Helical surfaces that mix greasy patches with charge are awkward to bind, and this site is a clear case. Pro11, Phe15, Ala18, Leu19, Ala22, Leu41, Val45 and Ile46 offer an apolar surface with little to hydrogen-bond, while Arg14 and Arg49 bring positive charge into the same area and Glu53 adds a negative one at the edge. A binder has to cover the apolar part without leaving the arginines unanswered. The target is the Tetracyclin repressor-like C-terminal domain-containing protein from Halopseudomonas pachastrellae, and the binder is a nanobody, which reaches out through three loops, CDR1 to CDR3. Structures and binding effects alike come from computation; nothing here has been measured in a laboratory. Both chains are numbered sequentially from the first residue shown, not by an antibody scheme.

Target sequence: MHVVSPSLVSPEQRFAAALKQAQAAGEIRPEVDCDRLARLLQAQVIGLRCFTERATDAAHFVELAEDMGALLATYLTP

Starting nanobody: QVQLAETGGGLVQPGGARTLSCAASESFSGFDAIGWYRQAPGKPRELVAEIVLGVLADYGDSLKGRFTISRDNAANTVNLQMNNLAPEDTALYYCNAERLGIYDDEDYWGQGTQVTVSS

A model of the two together, with the target as the first chain:
């Protein structure tokens, strides 16, 4: 029984669709594989939430969040 | 349990405009995707518009331009502006919010608000 997930669209598919639309608008470089990027972003969101649950050192959380932002920026159109 | 409440539905003449609003019992900043789906009788539910990761707006096919999604952080609402409405836009419009979790993803739906465009 599915209690909380009536949609047939996975979170990865939602991220990918949004990225592809942004790419078509010229906001993301045309050579970017949006399906791969969507998987990376999904993993990063889950990882950050897991790290937040376990974090005992705020500096490591901040470093991780900055690294995730820097990685995403490498996909944007300059 | 997150509660989503849609408002703004009703009867609209062809060519008309309407704004739908979705309010949530929790801050929308905590969700990874939030937006609108619609379902017409006998058709599958389809994406209308959503805001992903707080910054990416994604629209259903051929709806960009006529429909605009926006978030009002002060009111904690996600709004859908619909312009140049036609009978094919007649549907039950649902608010949806999604949050990825460590063990389970969370996916919430409102009860829907009916938009009817007279032919």
């Amino acid at each position: 029984m599915h209690v909380v997930s009536p949609s047939l669209v996975s979170p990865e598919q939602r991220f990918a669709a949004a990225l592809k639309q942004a790419q078509a608008a010229g906001e993301i470089r045309p050579e970017v594989d949006c399906d791969r990027l969507a998987r990376l972003l999904q993993a990063q969101v889950i990882g950050l939430r897991c790290f937040t649950e376990r974090a005992t050192d705020a500096a490591h959380f901040v470093e991780l969040a900055e690294d995730m932002g820097a990685l995403l920026a490498t996909y944007l159109t300059p | 349990q997150v509660q989503l409440a849609e408002t703004g539905g009703g009867l609209v003449q062809p060519g008309g405009a309407r704004t739908l609003s979705c309010a949530a019992s929790e801050s929308f900043s905590g969700f990874d995707a939030i937006g609108w789906y619609r379902q017409a009788p006998g058709k599958p539910r389809e994406l209308v518009a959503e805001i992903v990761l707080g910054v990416l707006a994604d629209y259903g096919d051929s709806l960009k331009g006529r429909f605009t999604i926006s978030r009002d952080n002060a009111a904690n609402t996600v709004n859908l502006q619909m312009n140049n409405l036609a009978p094919e836009d007649t549907a039950l419009y649902y608010c949806n919010a999604e949050r990825l979790g460590i063990y389970d993803d969370e996916d919430y739906w409102g009860q829907g608000t009916q938009v009817t465009v007279s032919s």

The starting nanobody has no dependable predicted placement on the target, so its contacts cannot be described. It serves as the first running best.

The first step is Asp107Asn, near the end of CDR3. It removes a negative charge while barely changing size, and what Asp107 touches is unknown. The mutation leaves predicted binding essentially unchanged, and the running best stays as it is. Asn107 has no reliable placement either, so the contacts offer no explanation.

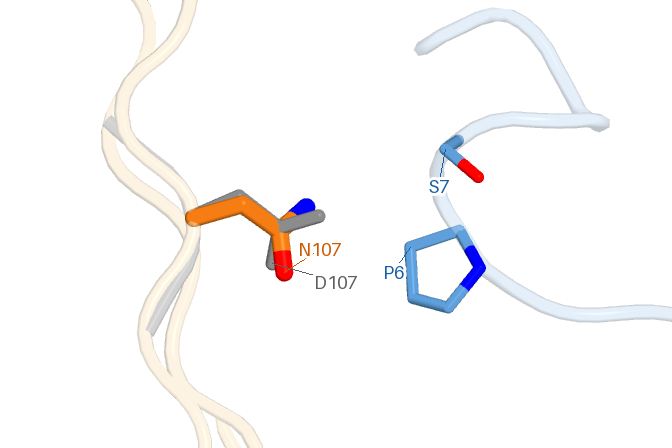
Asp107Asn, with the old side chain in gray, the new one in orange and target residues Pro6 and Ser7 in blue; the old binder is laid onto the new pose. Only one of the repeated predictions is pictured each time, with dashes for its possible hydrogen bonds; the discussion ignores those that don't recur across predictions.

The next step pairs Tyr59Val in CDR2 with Asp105Leu in CDR3, exchanging an aromatic and an acidic side chain for aliphatic ones. Neither original residue has a contact that can be read. The pair is predicted to weaken binding and is not kept. With the new residues equally unplaced, the loss cannot be assigned to either mutation.

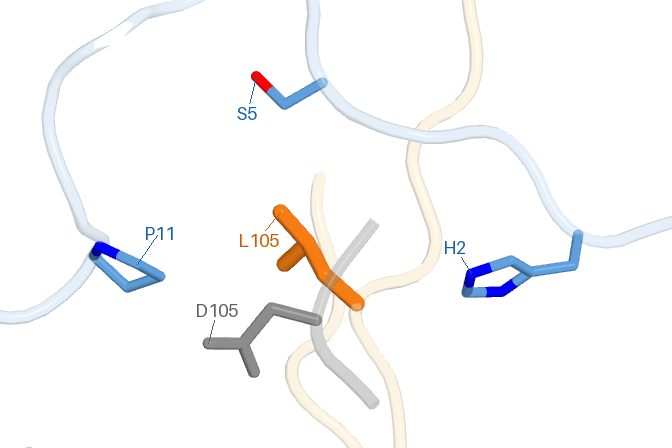
Asp105Leu, drawn with target residues His2, Ser5 and Pro11.

Asp32Asn in CDR1 and Gly101Leu in CDR3 come together in the following step. One removes a negative charge and the other adds an aliphatic side chain where there was none. The double mutant scores below the running best and is set aside. Again no interface is resolved well enough to say why.

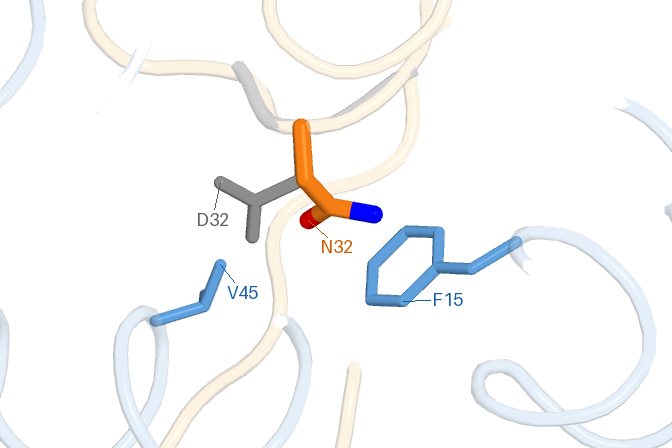
Asp32Asn, drawn with target residues Phe15 and Val45, the old binder laid onto the new pose.

Glu98Tyr, at the start of CDR3, is tested alone. It replaces an acid of unknown surroundings with a large aromatic residue. The mutation is predicted to strengthen binding and is carried forward. Tyr98 now has a readable position against the target's Pro11 and Arg14, and an aromatic ring plausibly suits a proline beside a long arginine side chain.

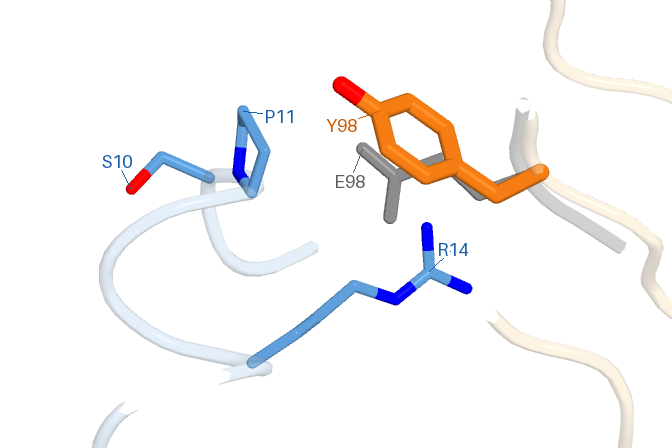
Glu98Tyr, drawn with target residues Ser10, Pro11 and Arg14.

From this new running best, Ala33Phe in CDR1 is joined by Ile102Pro in CDR3. Ala33 makes only slight contact with Arg14, while Ile102 rests against Arg49 and Cys50. The pair is predicted to boost binding by a large margin, and both mutations are carried forward. Phe33 reaches Pro11, Arg14 and Phe15, and Pro102 keeps its predecessor's contacts and adds Glu53, although the binder's Asp32 gives up its packing against Phe15. The larger apolar surface of Phe33 may well help, but the two mutations are not separated.

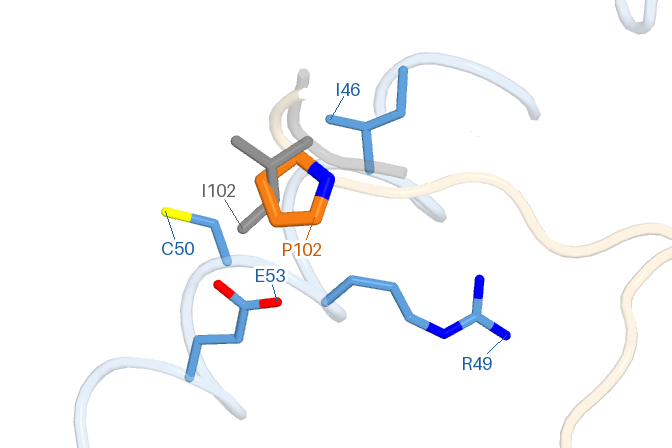
Ile102Pro, drawn with target residues Ile46, Arg49, Cys50 and Glu53.

Leu56Arg changes CDR2, where Leu56 lies against the target's Ala18 and Leu19. In silico it performs about level with the running best, which therefore remains unchanged. Arg56 contacts Ala22 instead and forms a salt bridge with Glu27. The new charge pairing perhaps makes up for the lost apolar contact.

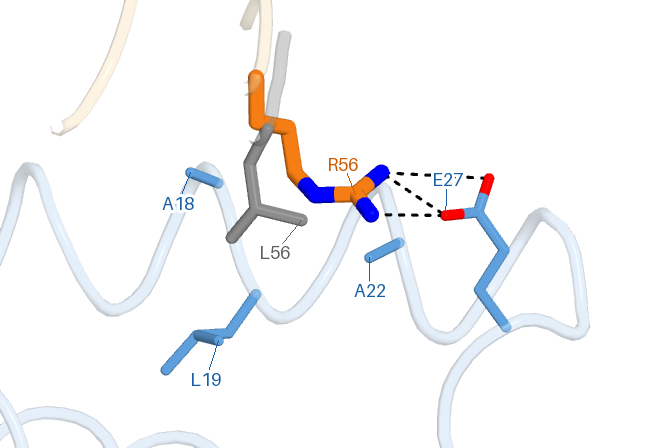
Leu56Arg, drawn with target residues Ala18, Leu19, Ala22 and Glu27.

Four mutations arrive together in Gly30Glu+Leu100Gln+Gly101Pro+Tyr103Ile. Gly30 makes a backbone hydrogen bond to Arg49. Leu100, in the middle of CDR3, packs against Pro11, Phe15, Gln42, Val45 and Ile46, and its backbone also hydrogen-bonds to Arg49. Gly101 and Tyr103 lightly touch Ile46 and Glu53 respectively. The combination is predicted to destabilize the complex severely and is rejected. Glu30 keeps its backbone bond, but Gln100 retains only Pro11 and Ile46, and new salt bridges from the binder's Lys64 to Glu27 and Asp107 to Arg14 do not rescue the design. A polar side chain among apolar neighbors is a likely contributor, though not an isolated cause.

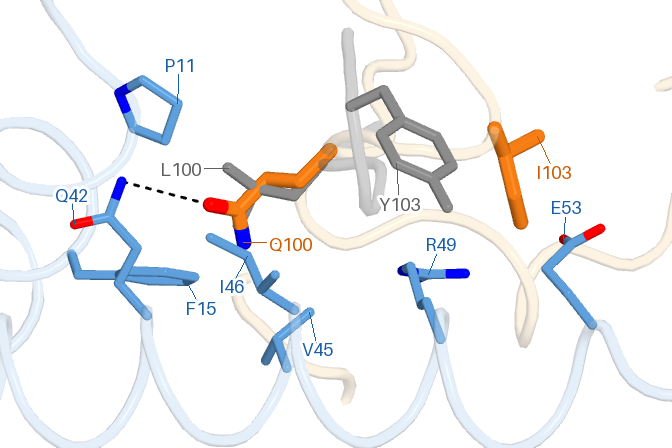
Leu100Gln and Tyr103Ile, drawn with target residues Pro11, Phe15, Gln42, Val45, Ile46, Arg49 and Glu53.

Val52Leu+Leu53Ile+Tyr59Thr+Leu100Met keeps three of its four positions aliphatic or similarly apolar. In the running best, Val52 packs on Phe15 and Ala18, Leu53 on Phe15 and Leu41, and the backbone of Tyr59 hydrogen-bonds to Gln21; Leu100 has the contacts just described. This set underperforms the running best in silico by a wide margin and is dropped. Met100 and Leu52 keep their contacts, yet Ile53 and Thr59 lose theirs, and the pose shifts. The damage may therefore lie in the weakened CDR2 contact, but no single mutation can be blamed.

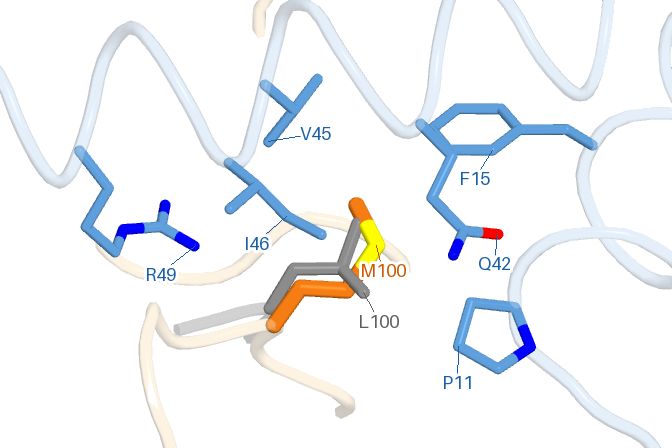
Leu100Met, drawn with target residues Pro11, Phe15, Gln42, Val45, Ile46 and Arg49.

Phe33Glu+Leu100Met then tests an acid in CDR1, in place of the ring that touches Pro11, Arg14 and Phe15, alongside methionine at the central CDR3 position. Predicted binding diminishes drastically, and the running best stands. The dependable pose is lost altogether. Glu33 could in principle attract Arg14, but a charged group is a poor replacement for apolar surface beside Pro11 and Phe15, which may be the larger effect.

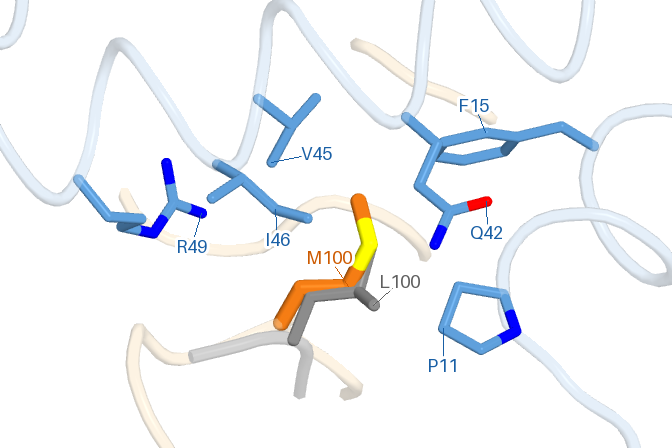
Leu100Met, tested together with Phe33Glu, drawn with target residues Pro11, Phe15, Gln42, Val45, Ile46 and Arg49.

Tyr98Arg+Arg99Asn+Leu100Gln+Tyr103Leu rewrites much of CDR3. Tyr98 packs on Pro11, Arg99 lies along Arg49, Leu100 fills its apolar surroundings and Tyr103 grazes Glu53. The combination is predicted to weaken binding greatly and is discarded. Asn99 gains a hydrogen bond to Arg49 and Gln100 one to Gln42, but Arg98 sits close to the target's Arg14 and the pose shifts. Repulsion between those like charges is a reasonable suspect among the four changes.

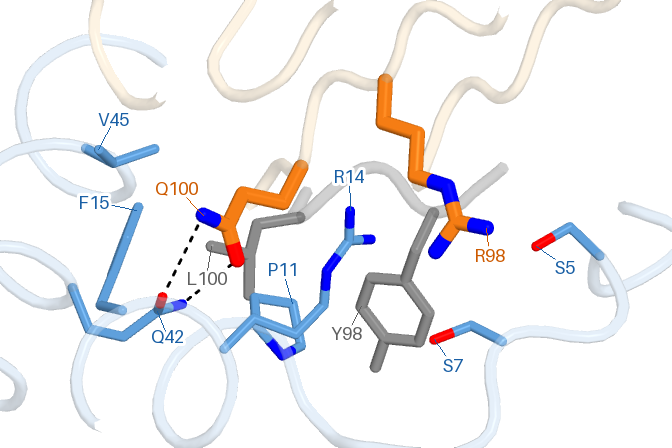
Tyr98Arg and Leu100Gln, drawn with target residues Ser5, Ser7, Pro11, Arg14, Phe15, Gln42 and Val45.

The next step combines Glu50Trp in CDR2 with Gly101Arg in CDR3. Glu50 forms a salt bridge with the target's Arg14, and Gly101 barely meets Ile46. The pair scores far below the running best and is not adopted. Trp50 still packs on Arg14, and Arg101 gains a salt bridge with Glu53. Losing the negative partner for Arg14 may outweigh that gain, though the two mutations remain entangled.

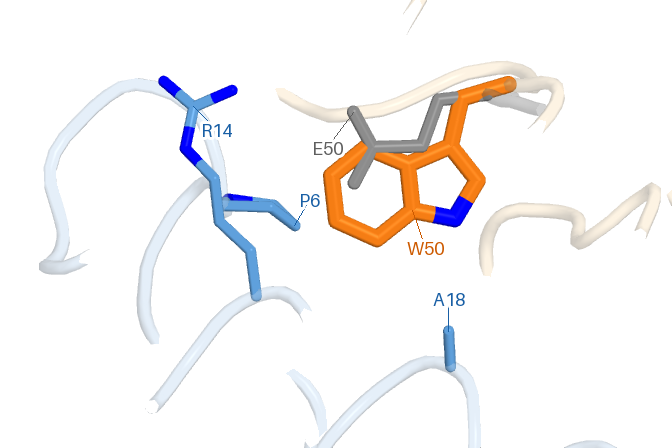
Glu50Trp, drawn with target residues Pro6, Arg14 and Ala18.

Asp107Asn returns, now on a background with a readable interface, where Asp107 brushes Val3, Val4, Ser5 and Pro6. Predicted binding holds level, and the running best is kept. Asn107 has no lasting contact, which suggests that the light touch made by Asp107 contributes little.

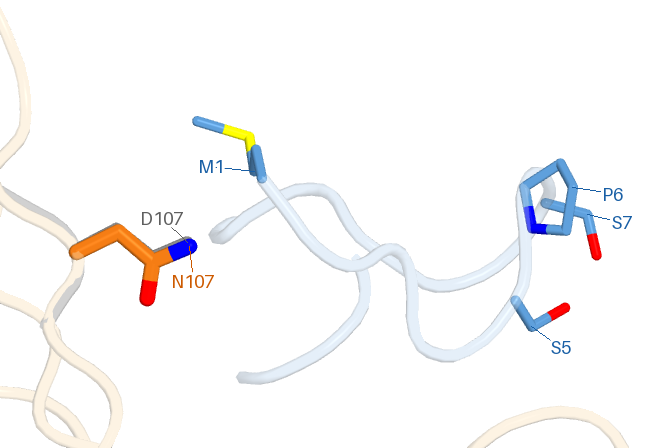
Asp107Asn, drawn with target residues Met1, Ser5, Pro6 and Ser7.

Tyr98Trp+Arg99Trp+Gly101Ile+Tyr108Leu loads CDR3 with apolar bulk. Tyr98 starts on Pro11, Arg99 on Arg49 and Gly101 at the edge of Ile46, while Tyr108 has no steady contact. Together they are predicted to destabilize the complex strongly and are turned down. Trp98 reaches Pro6, Val9, Pro11 and Arg14, and Ile101 finds Val45, Leu48 and Phe61, but Trp99 touches nothing steadily. The pose shifts and Asp32 loses its salt bridge with Arg49, so the added bulk may displace better contacts.

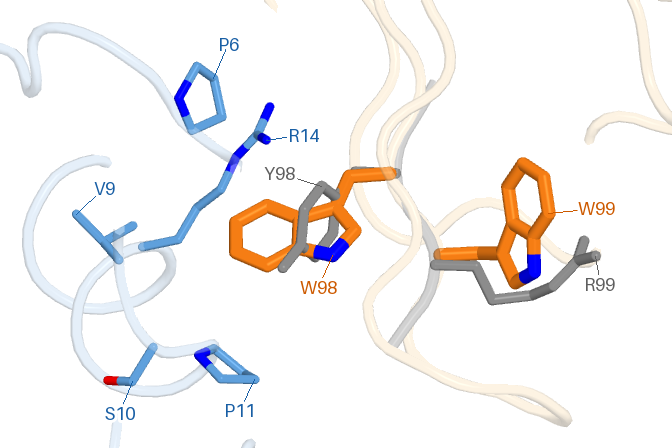
Tyr98Trp and Arg99Trp, drawn with target residues Pro6, Val9, Ser10, Pro11 and Arg14, the old binder laid onto the new pose.

Ala57Ile+Asp58Ala in CDR2 is combined with Tyr103His+Asp104Gly in CDR3. Ala57 only skims Gln21, Asp58 packs on Ala17 and Ala18 and hydrogen-bonds to Gln21, Tyr103 lightly meets Glu53, and Asp104 has no steady contact. The set outperforms the running best in silico, and all four mutations are carried forward. Ala58 keeps Ala18 but gives up the other contacts, while His103 gains a hydrogen bond to Glu53. That polar pairing may help, but the share of each mutation is unknown.

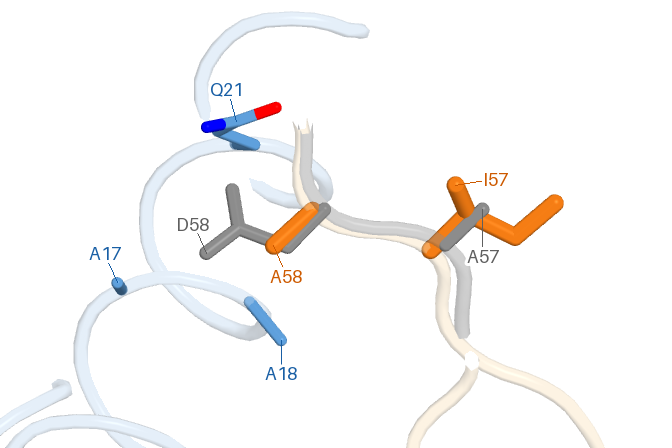
Asp58Ala and Ala57Ile, drawn with target residues Ala17, Ala18 and Gln21.

Leu100Tyr+Asp107Asn enlarges the central CDR3 side chain and revisits position 107, where the aspartate now has no steady contact. The pair is predicted to diminish binding, and the running best is retained. Tyr100 keeps Val45 and Ile46 and packs on Arg49, but loses Pro11, Phe15, Gln42 and the backbone bond. Since Asp107Asn alone was neutral on earlier backgrounds, the larger, more polar Tyr100 is the likelier cause.

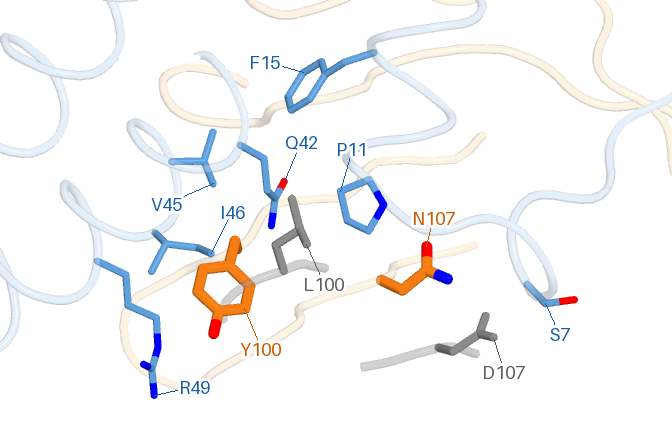
Leu100Tyr and Asp107Asn, drawn with target residues Ser7, Pro11, Phe15, Gln42, Val45, Ile46 and Arg49.

Glu106Leu+Asp107Asn removes two neighboring negative charges near the end of CDR3, neither in steady contact with the target. The double mutant scores on a par with the running best, which is left alone. The new residues also make no steady contact, consistent with a stretch that matters little to the modelled interface.

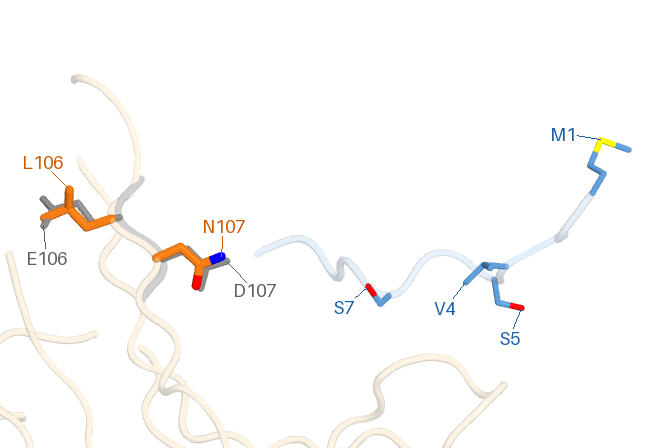
Asp107Asn and Glu106Leu, drawn with target residues Met1, Val4, Ser5 and Ser7.

Tyr59Glu alters the CDR2 residue whose backbone hydrogen-bonds to Gln21. The predicted effect is negligible, and tyrosine stays. Glu59 makes the same backbone bond, so this contact does not appear to depend on the tyrosine side chain.

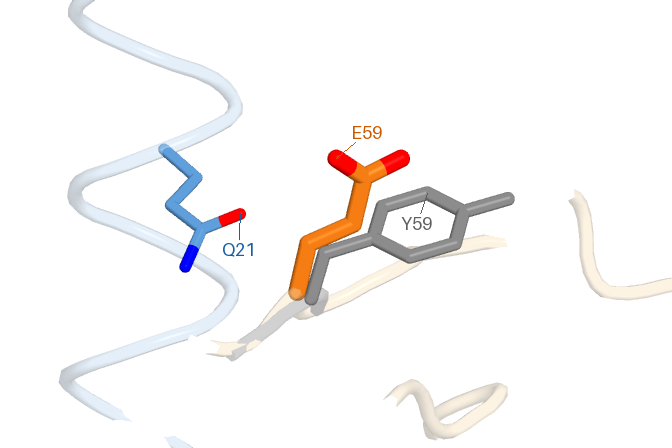
Tyr59Glu, drawn with target residue Gln21.

Phe33Leu+Tyr59Ser+Leu100Thr+Tyr108Val trims side chains across three loops. Phe33 and Leu100 cover the apolar center, Tyr59 holds Gln21 through its backbone, and Tyr108 lacks steady contact. The combination is predicted to weaken binding severely and is rejected. Leu33 loses Pro11, Thr100 retains only Pro11, Ile46 and the backbone bond to Arg49, and Val52 loses both its partners as the pose shifts. Reduced apolar coverage is a plausible reason, shared among the mutations.

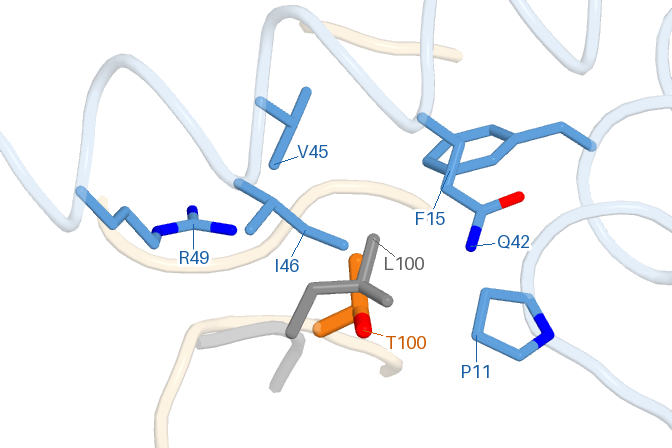
Leu100Thr, drawn with target residues Pro11, Phe15, Gln42, Val45, Ile46 and Arg49.

Asp105Trp puts a large aromatic residue in CDR3 where the aspartate just reaches Pro11. Tested alone, it is predicted to destabilize the complex, and Asp105 remains. Trp105 does pack on Pro11 and Val45, but the pose shifts, Phe33 leaves Pro11, Val52 leaves Ala18 and Arg99 leaves Arg49. The tryptophan's size probably costs more contact than it brings.

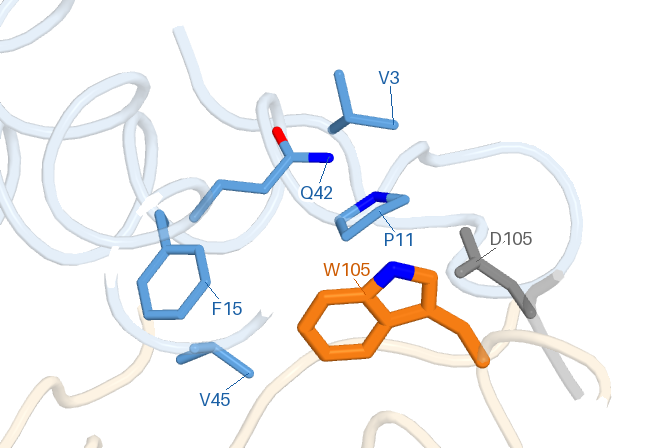
Asp105Trp, drawn with target residues Val3, Pro11, Phe15, Gln42 and Val45.

The overall best is thus the starting nanobody with Glu98Tyr, Ala33Phe, Ile102Pro, Ala57Ile, Asp58Ala, Tyr103His and Asp104Gly. It scores far above the start, and its predicted interface is well defined.

Final nanobody: QVQLAETGGGLVQPGGARTLSCAASESFSGFDFIGWYRQAPGKPRELVAEIVLGVLIAYGDSLKGRFTISRDNAANTVNLQMNNLAPEDTALYYCNAYRLGPHGDEDYWGQGTQVTVSS

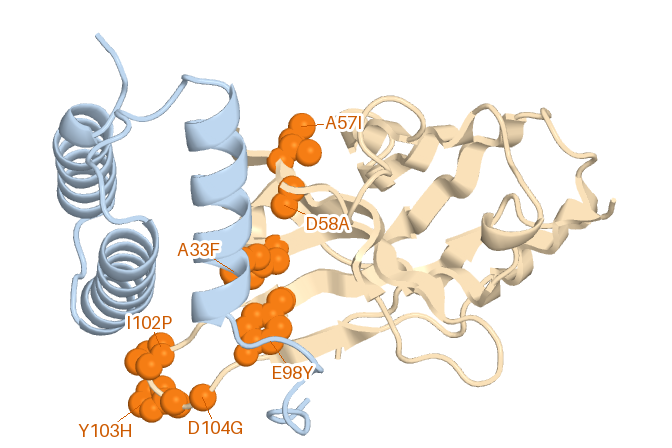
The whole final complex, with the target in pale blue, the binder in pale orange and the side chains that differ from the start as orange spheres.

The predictions favor a binder that covers the apolar surface and answers both arginines. Phe33 and Tyr98 supply aromatic surface around Pro11, and Leu100 fills the space between Pro11, Phe15, Val45 and Ile46. Glutamine, methionine, tyrosine and threonine at position 100 all appear in weaker designs, always with other mutations, so leucine is the safest choice rather than a proven requirement. In CDR2, Val52, Leu53 and Leu56 extend the apolar cover over Phe15, Ala18, Leu19 and Leu41, though arginine at 56 is tolerated.

Acids serve best opposite the arginines: Glu50 pairs with Arg14 and Asp32 with Arg49. Near Glu53, His103 offers a hydrogen bond, within a group whose individual effects are unresolved. Positions 106 and 107 look permissive, as does 59 when its backbone bond to Gln21 survives. What to avoid is positive charge at 98 beside Arg14, acid in place of Phe33, and tryptophan at 105. Of these, only the last is tested alone; the others are cautions drawn from combinations. Extra contact by one residue is no guarantee of stronger predicted binding if the rest of the interface has to move.